Engineer: The target is MepM, a bacterial murein DD-endopeptidase, and the site is a patch of loops and neighbouring strands. The binder is a nanobody.

Target sequence: MNKLVHAIFLTLSLSACAEQAVDCSVFDEQAKSKYILPFQKGESYKVEVATGHYRASNGGVGLYAVDFNMPIGTTIVAARAGEVVAVREQFEDWNGKDLAENFVFIKHADGTVARYFHLTHLGALVEEGEQVKQGQIIAKSGNTGQSGGPHLHFDVQTCGPNLPPHYNQKPCGQTLPVVFENTKPHQCGIEAGKVYKAI

Starting nanobody: QVQLQESGGGLVQPGGSLRLSCIASGRTFSIYTMGWFRQVPGKERTFVSGIRWGSDITYYVNSVKGRFTISRDRAKNTVYLQMNSLKPEDTAVYYCAASIRATDRWYWGQGTQVTVSS

Structure prediction before any mutation:
């Protein structure tokens, strides 16, 4: 009975609606992840948008992105060590304009780049060329650019063959699936609607 | 996917009041924030006030705190801006705006003129 019900669900998944099971195999093992949550230990924030669950199949910049709801001015830390390769901080919160968001980008030793978007006005606490350690304070969160309310947009990009991401920003336009070592179990990725604490 | 229709603008004297309304239609269950921006000719559009659609959290620019109140009626898909103690500096075109949960994309109404003048 249970095996027949399981087989029926599998066939319905292949032939019926657009709801698809999350492919957990795309994510690294959480205990071995090179990433921590990008906010201070002891802090907890709700995820509004999560990786692997809602994005266009064409590899858009948001495919594996995570949006953490947080007040403007929340301290942001580097999820992984690397070099700061881009900083923008001149835009005001609540501007509502595409391409008018503040950010910090950090390039890792393997060539991947973490992107920290929607930072507050003058909210970069690091400079281009600076080397940062995992957990180092790098920025203050905000609500700049095309953003409907205060949050941090975090993603990790690959560097592919010379196609810049949307917003004329470094680096490549493809996101990587990411799990975070320092929080509760989420081996199939961070889930929208849930609260995660940095431990 | 979301269409917005403002009403309630007009001419008032300093110290007066107006109430703006904005009705949303289309895919309204996907709305994350609704709010109001304003624009003075020759300047950029600036934020006035916003309200989270699901949680009643409100936001105000400092210059309107204590004078403006944002509210919503989810059953009518309507957001309101009660503007009291109006000043000449509040003169602008007021735009209703809605952001979409998944993308934070903003949709804009056509605008309604508010003029505060003696």
């Amino acid at each position: 009975m249970n095996k027949l019900v399981h087989a029926i669900f599998l066939t319905l998944s292949l032939s019926a609606c657009a709801e698809q099971a999350v492919d957990c195999s795309v994510f690294d093992e959480q205990a071995k992840s090179k990433y921590i949550l990008p906010f201070q230990k002891g802090e907890s924030y709700k995820v509004e948008v999560a990786t692997g669950h809602y994005r266009a199949s064409n590899g858009g910049v948001g495919l594996y992105a995570v949006d953490f709801n947080m007040p403007i001015g929340t301290t942001i830390v580097a999820a992984r060590a690397g070099e700061v390769v881009a900083v923008r901080e001149q835009f005001e919160d609540w501007n509502g304009k595409d391409l008018a968001e503040n950010f910090v980008f950090i390039k890792h030793a393997d060539g991947t780049v973490a992107r920290y978007f929607h930072l507050t006005h003058l909210g970069a606490l690091v400079e281009e060329g600076e080397q940062v350690k995992q957990g180092q304070i790098i920025a203050k969160s905000g609500n700049t650019g095309q953003s409907g309310g205060p949050h941090l947009h975090f993603d990790v990009q690959t560097c592919g063959p010379n196609l810049p991401p949307h917003y004329n920003q470094k680096p490549c336009g493809q996101t990587l699936p990411v799990v975070f070592e320092n929080t509760k179990p989420h081996q199939c990725g961070i889930e929208a609607g849930k609260v995660y604490k940095a431990i | 996917q979301v269409q917005l229709q403002e009403s309630g603008g007009g001419l008032v004297q300093p110290g007066g009041s107006l109430r703006l309304s904005c009705i949303a239609s289309g895919r309204t269950f996907s709305i994350y924030t609704m709010g109001w921006f304003r624009q003075v000719p020759g300047k950029e559009r600036t934020f006035v006030s916003g309200i989270r659609w699901g949680s009643d959290i409100t936001y105000y620019v400092n210059s309107v705190k204590g004078r403006f109140t944002i509210s919503r009626d989810r059953a009518k898909n309507t957001v309101y801006l009660q503007m009291n103690s109006l000043k000449p500096e509040d003169t602008a075109v007021y735009y209703c705006a809605a952001s979409i949960r998944a993308t934070d994309r903003w949709y804009w109404g056509q605008g309604t003129q508010v003029t505060v003048s003696s």

How do they meet?

Analyst: The structures and binding changes are all computed predictions, not measurements. The target offers E48, V49, N69 and H151 on strands, and W94, G96, K97 and Q146 through P150 on loops. Binder F47, Y59 and W106 gather around target W94, while binder Y32, T33, D104 and W106 meet target G148. Salt bridges join binder E44 to target K97 and binder R101 to target E48. Each variant is compared with the baseline, the best design so far.

Engineer: What does Y59Q in CDR2 do?

Analyst: It is predicted to impair binding severely. The tyrosine rests against target W94 and P150, and with glutamine there is no reliable pose. A flexible amide probably cannot replace a flat ring against those two cyclic side chains.

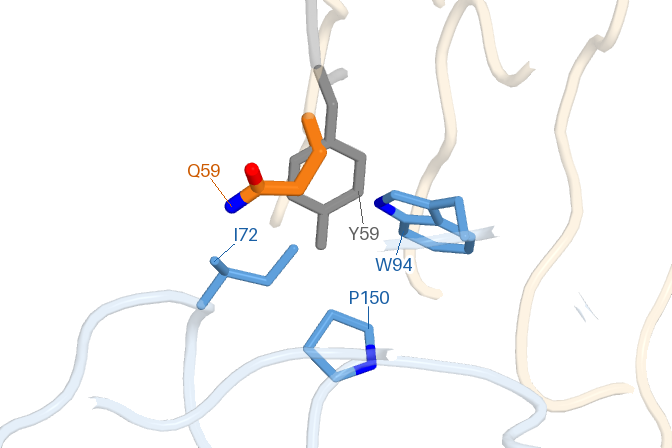
Y59Q near target I72, W94 and P150, with the old side chain gray, the new one orange and target residues blue. Dashes in these pictures mark polar contacts in a single prediction; the discussion ignores those that don't recur across predictions.

Engineer: And A102Q with W106N, both in CDR3?

Analyst: That variant comes out far behind in the prediction. Binder A102 only grazes target V49 and Y54, whereas W106 lies against target W94, G96, S147 and G148 and hydrogen-bonds to the S147 backbone. The variant cannot be placed with confidence. Losing the tryptophan is the likelier cause, but the pair does not isolate it.

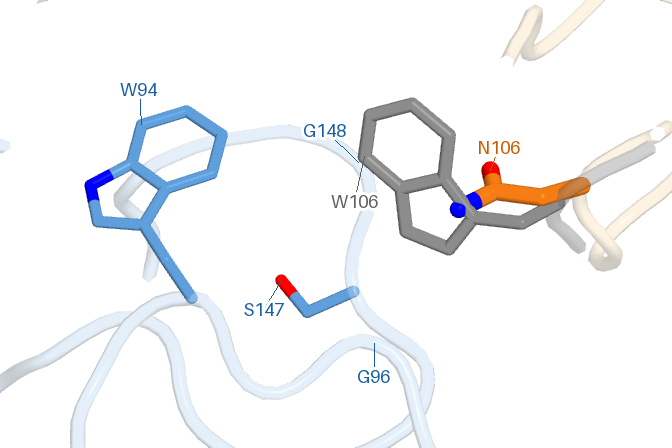
W106N laid onto the earlier pose, with target W94, G96, S147 and G148.

Engineer: What about Y59V?

Analyst: Predicted affinity is much lower. The tyrosine's fit against target W94 and P150 gives way to an uncertain pose. Valine is hydrophobic but short and branched, which suggests that greasiness without reach or shape is insufficient. The starting design remains the baseline.

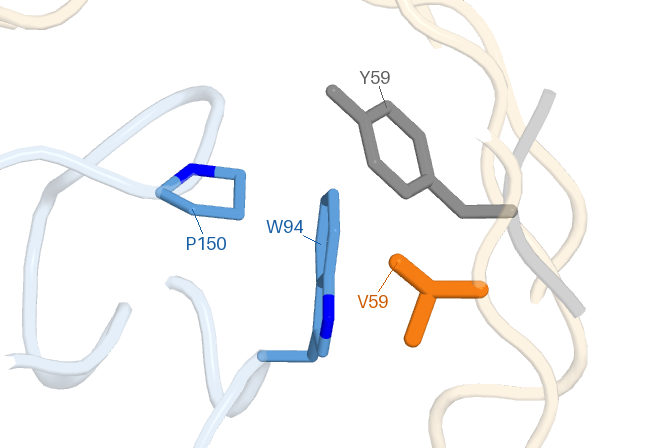
Y59V beside target W94 and P150.

Engineer: How does D104S in CDR3 fare?

Analyst: It is predicted to bind more tightly and becomes the baseline. The aspartate touches target S147 and G148 and hydrogen-bonds to the G148 backbone, but sits near target D67, another negative charge. Serine gives up that bond and settles against target Q146 and S147. Relief from repulsion plausibly outweighs the loss.

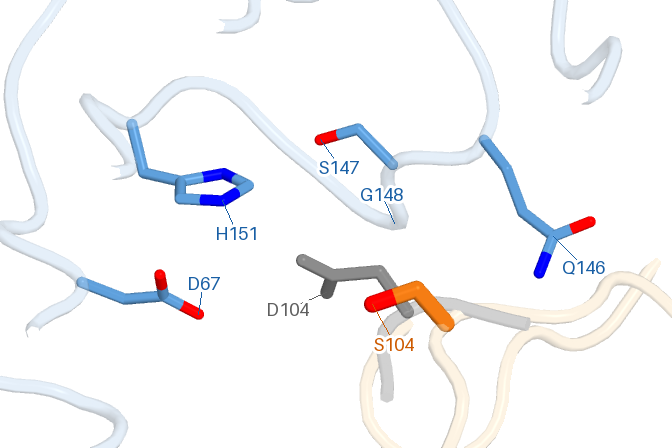
D104S among target D67, Q146, S147, G148 and H151.

Engineer: What happens with R52D, a charge reversal in CDR2?

Analyst: Predicted affinity is higher, so the mutation is kept alongside S104. Arginine only brushes target N69, and aspartate has no lasting contact, but the pose shifts. Binder Y32 gains contact with target G149, binder Y59 reaches target I72, and binder S99 hydrogen-bonds to the target G148 backbone. Meanwhile binder T103 loses its backbone bond to target Q146, and binder S104 eases away from target Q146 and S147. The benefit seems indirect, through pose or overall charge.

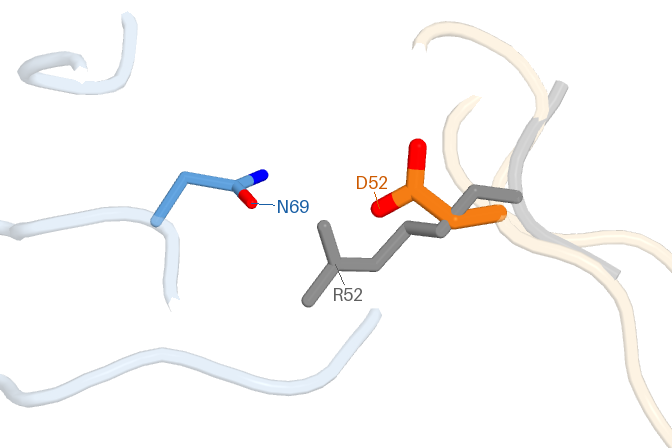
R52D near target N69, with the old binder laid onto the new pose.

Engineer: And D52N at the same position?

Analyst: It comes out behind in the prediction, so D52 stays. Neither residue holds a target contact, yet the pose moves again: binder T103 and S104 recover their earlier contacts, and binder Y59 leaves target I72. Since asparagine is nearly the same size as aspartate, the negative charge may be what matters.

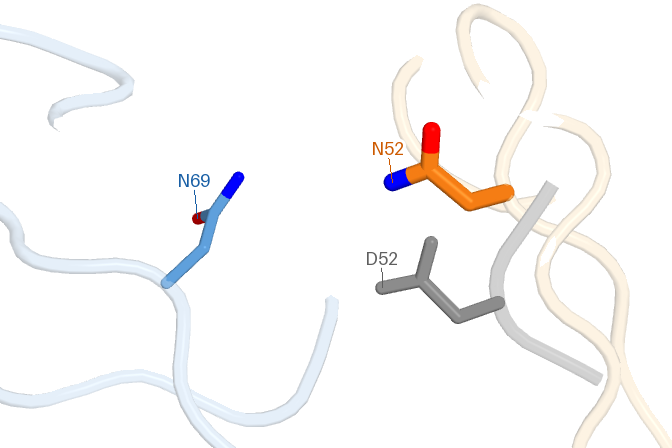
D52N near target N69.

Engineer: What about D52Y together with T103M in CDR3?

Analyst: The pair is predicted to bind far more weakly. The tyrosine adds hydrogen bonds to the backbone of target M70 and P150 and leans on P150, while binder R101 gains packing against target E48. Threonine's faint touch on target Y54 disappears with methionine. These mostly added contacts do not explain the drop, and neither mutation can be blamed alone.

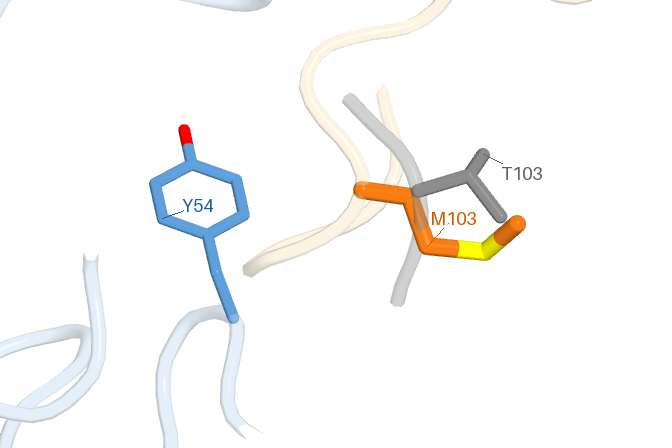
T103M near target Y54.

Engineer: How does Y59K compare with the baseline?

Analyst: It falls far behind in the prediction. Here the tyrosine contacts target I72, W94 and P150, and lysine leaves no trustworthy pose. Lysine has length, but probably brings an unwelcome charge and too little flat surface to this nonpolar patch.

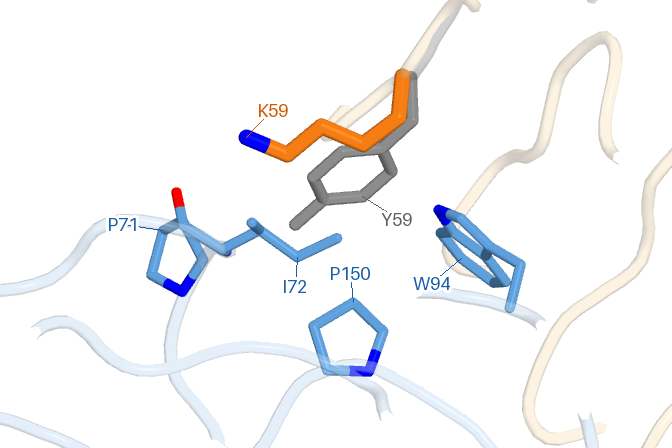
Y59K laid onto the earlier pose, with target P71, I72, W94 and P150.

Engineer: And Y59W?

Analyst: Predicted affinity is again much lower. Tryptophan keeps target W94 and P150 but loses I72 as the pose shifts. Binder R101, T103 and S104 gain contacts with target E48, Q146 and S147, respectively, without compensating. Taken with glutamine, valine and lysine, this suggests that the site suits tyrosine's particular size and shape.

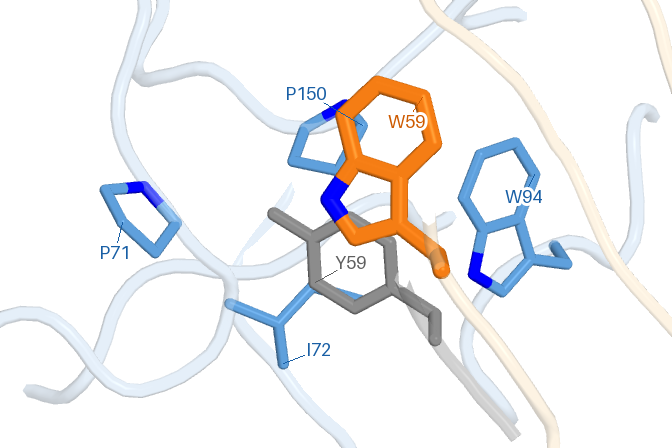
Y59W beside target P71, I72, W94 and P150.

Engineer: What does S99M in CDR3 do?

Analyst: It is predicted to impair binding greatly. Serine touches target G148 and hydrogen-bonds to its backbone, while methionine spreads over target Q146, S147 and G148 without that bond. In the shifted pose, binder W106 gains contacts with target G96 and Q146, but binder Y32 loses target G149 and binder Y59 loses target I72. The longer side chain may push the binder out of register.

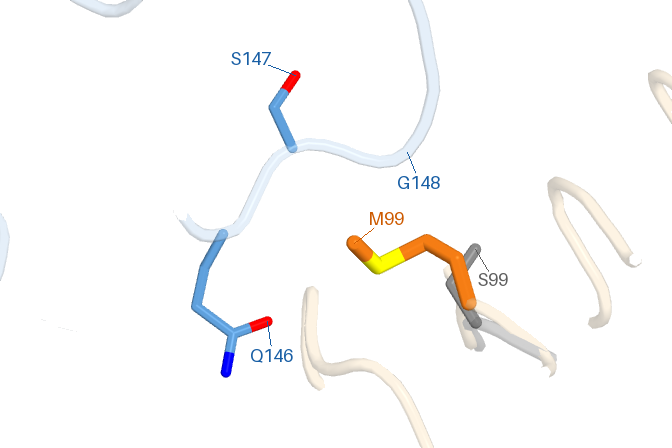
S99M with target Q146, S147 and G148, the old binder laid onto the new pose.

Engineer: What about Y32L in CDR1?

Analyst: That variant is predicted to bind more weakly. Tyrosine lies along target G148 and G149, whereas leucine hardly reaches target N69 and G148. Binder R101 also gains packing on target E48 but approaches the like-charged target K46. Glycines leave their backbone exposed, and leucine may be too short to cover it.

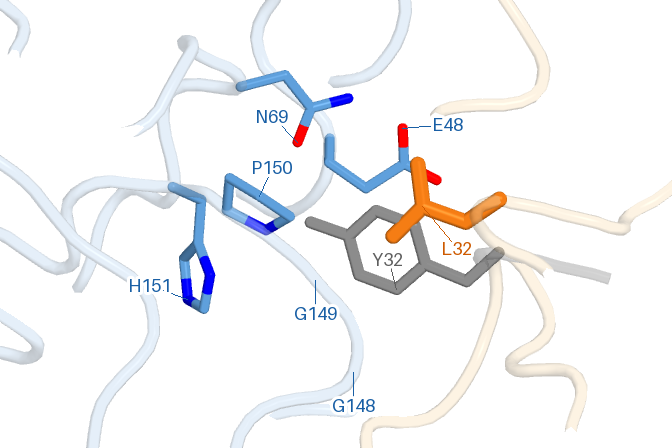
Y32L with target E48, N69 and G148 through H151.

Engineer: And Y32R combined with S104G?

Analyst: This pair comes out ahead in the prediction and becomes the baseline, retaining D52. Arginine preserves the contact with target G148 and G149 and adds hydrogen bonds to target N69 and the P150 backbone. Glycine, like the serine before it, only skims that target loop. Binder T103 regains its backbone bond to target Q146, while binder Y59 loses target I72. Arginine's reach and hydrogen-bond donors offer a plausible explanation, but the credit cannot be divided between the mutations.

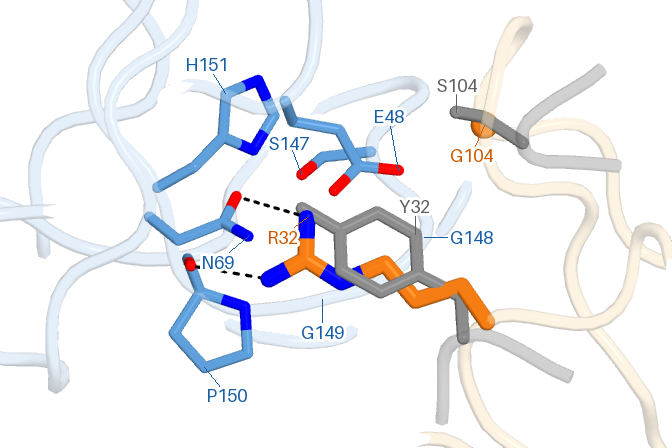
Y32R and S104G with target E48, N69 and S147 through H151.

Engineer: How does R101W in CDR3 fare?

Analyst: Predicted affinity is lower. Both side chains rest against target E48, but only arginine forms a salt bridge with it. The charge pairing apparently supplies something that packing alone does not.

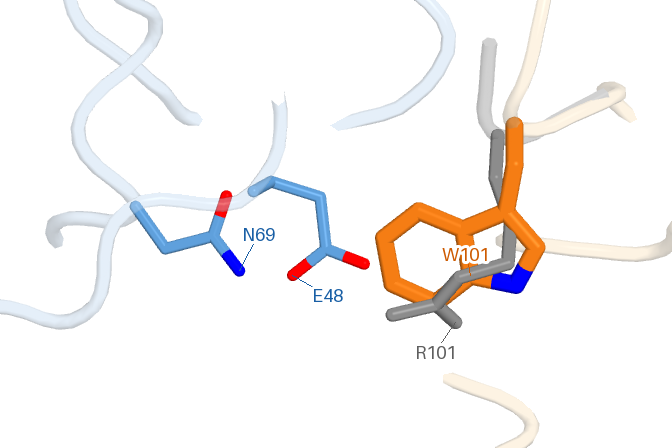
R101W beside target E48 and N69.

Engineer: What happens with S99G?

Analyst: It is predicted to impair binding. Glycine loses the hydrogen bond to the target G148 backbone and scarcely contacts that residue. Binder F37, I57 and Y59 gain packing on target W94, P71 and I72, respectively, yet do not make up for it. Both glycine and methionine lack serine's hydroxyl, which points to that small polar group as useful.

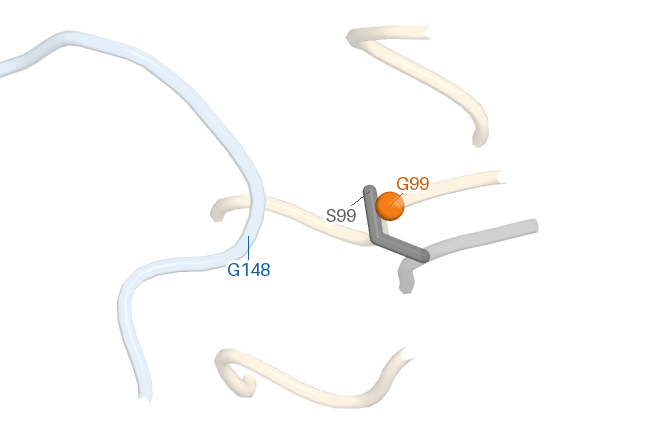
S99G beside target G148.

Engineer: And W106L on its own?

Analyst: It is predicted to bind much more weakly. Tryptophan spans target W94 and G148 and bonds to the S147 backbone. Leucine touches target G96, Q146 and S147 instead, without that bond. As the pose shifts, binder T33 gains packing on target G148, and binder R32 trades target G148, G149 and P150 for E48 and a salt bridge with D67. The large indole ring likely anchors the binder across both target loops.

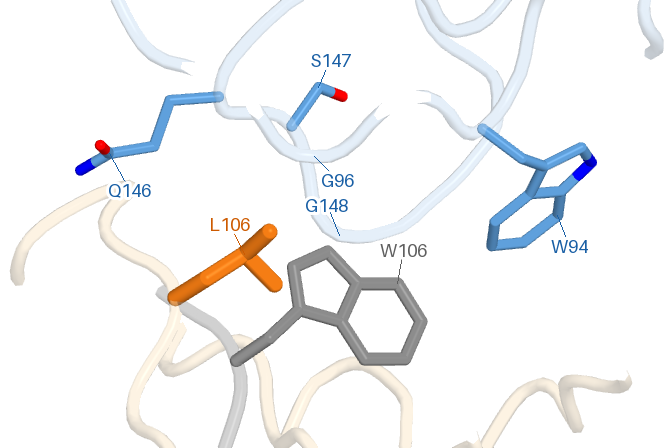
W106L among target W94, G96, Q146, S147 and G148.

Engineer: What about I100T in CDR3?

Analyst: It comes out behind in the prediction, leaving the baseline unchanged. Neither isoleucine nor threonine makes a persistent target contact, so the contacts do not explain this result.

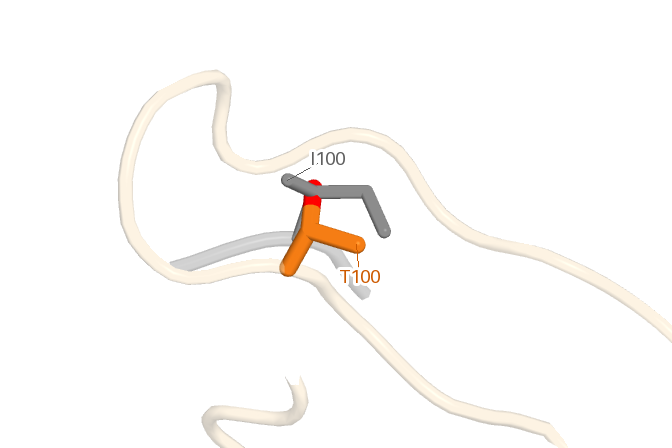
I100T, with no target residue close enough to be drawn.

Engineer: Which design is best overall?

Analyst: The one carrying Y32R, R52D and D104G, with position 104 changed by way of serine. Its predicted affinity is far higher than the starting design's, and its interface is modelled with confidence.

Final sequence: QVQLQESGGGLVQPGGSLRLSCIASGRTFSIRTMGWFRQVPGKERTFVSGIDWGSDITYYVNSVKGRFTISRDRAKNTVYLQMNSLKPEDTAVYYCAASIRATGRWYWGQGTQVTVSS

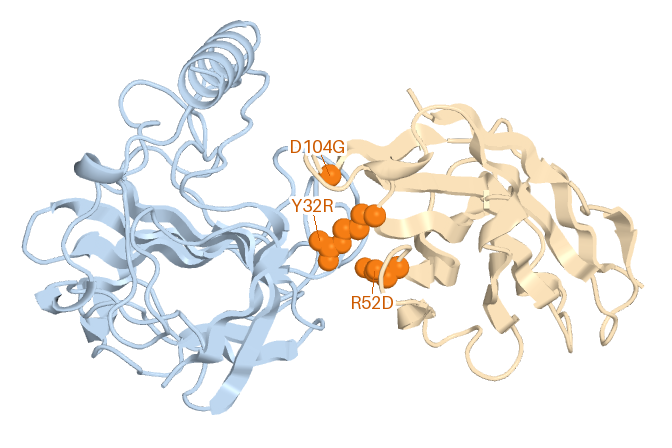
The final complex, with the target pale blue, the binder pale orange and side chains that differ from the start as orange spheres.

Engineer: So what does this target want from a binder?

Analyst: The predictions favor aromatic packing around target W94, from tyrosine at binder position 59 and tryptophan at 106, with F47 alongside. Along the target loop from Q146 to P150, they favor hydrogen bonds, mostly to its backbone. These come from a small serine at binder position 99, from T33, T103 and W106, and from a long arginine at 32, which is seen only together with glycine at 104. Binder R101 supplies a positive partner for target E48, and binder E44 pairs with target K97, though E44 is never varied. The predictions also prefer a small, uncharged residue at binder position 104 and aspartate at 52, despite that aspartate's lack of steady contact.

They disfavor an acidic side chain near target D67. On the binder, they also disfavor leucine at 32, bulk at 99, losing the charge at 101, shrinking W106, and exchanging Y59 even for a larger ring. Added contacts alone do not assure higher predicted affinity, especially when the pose moves to make them.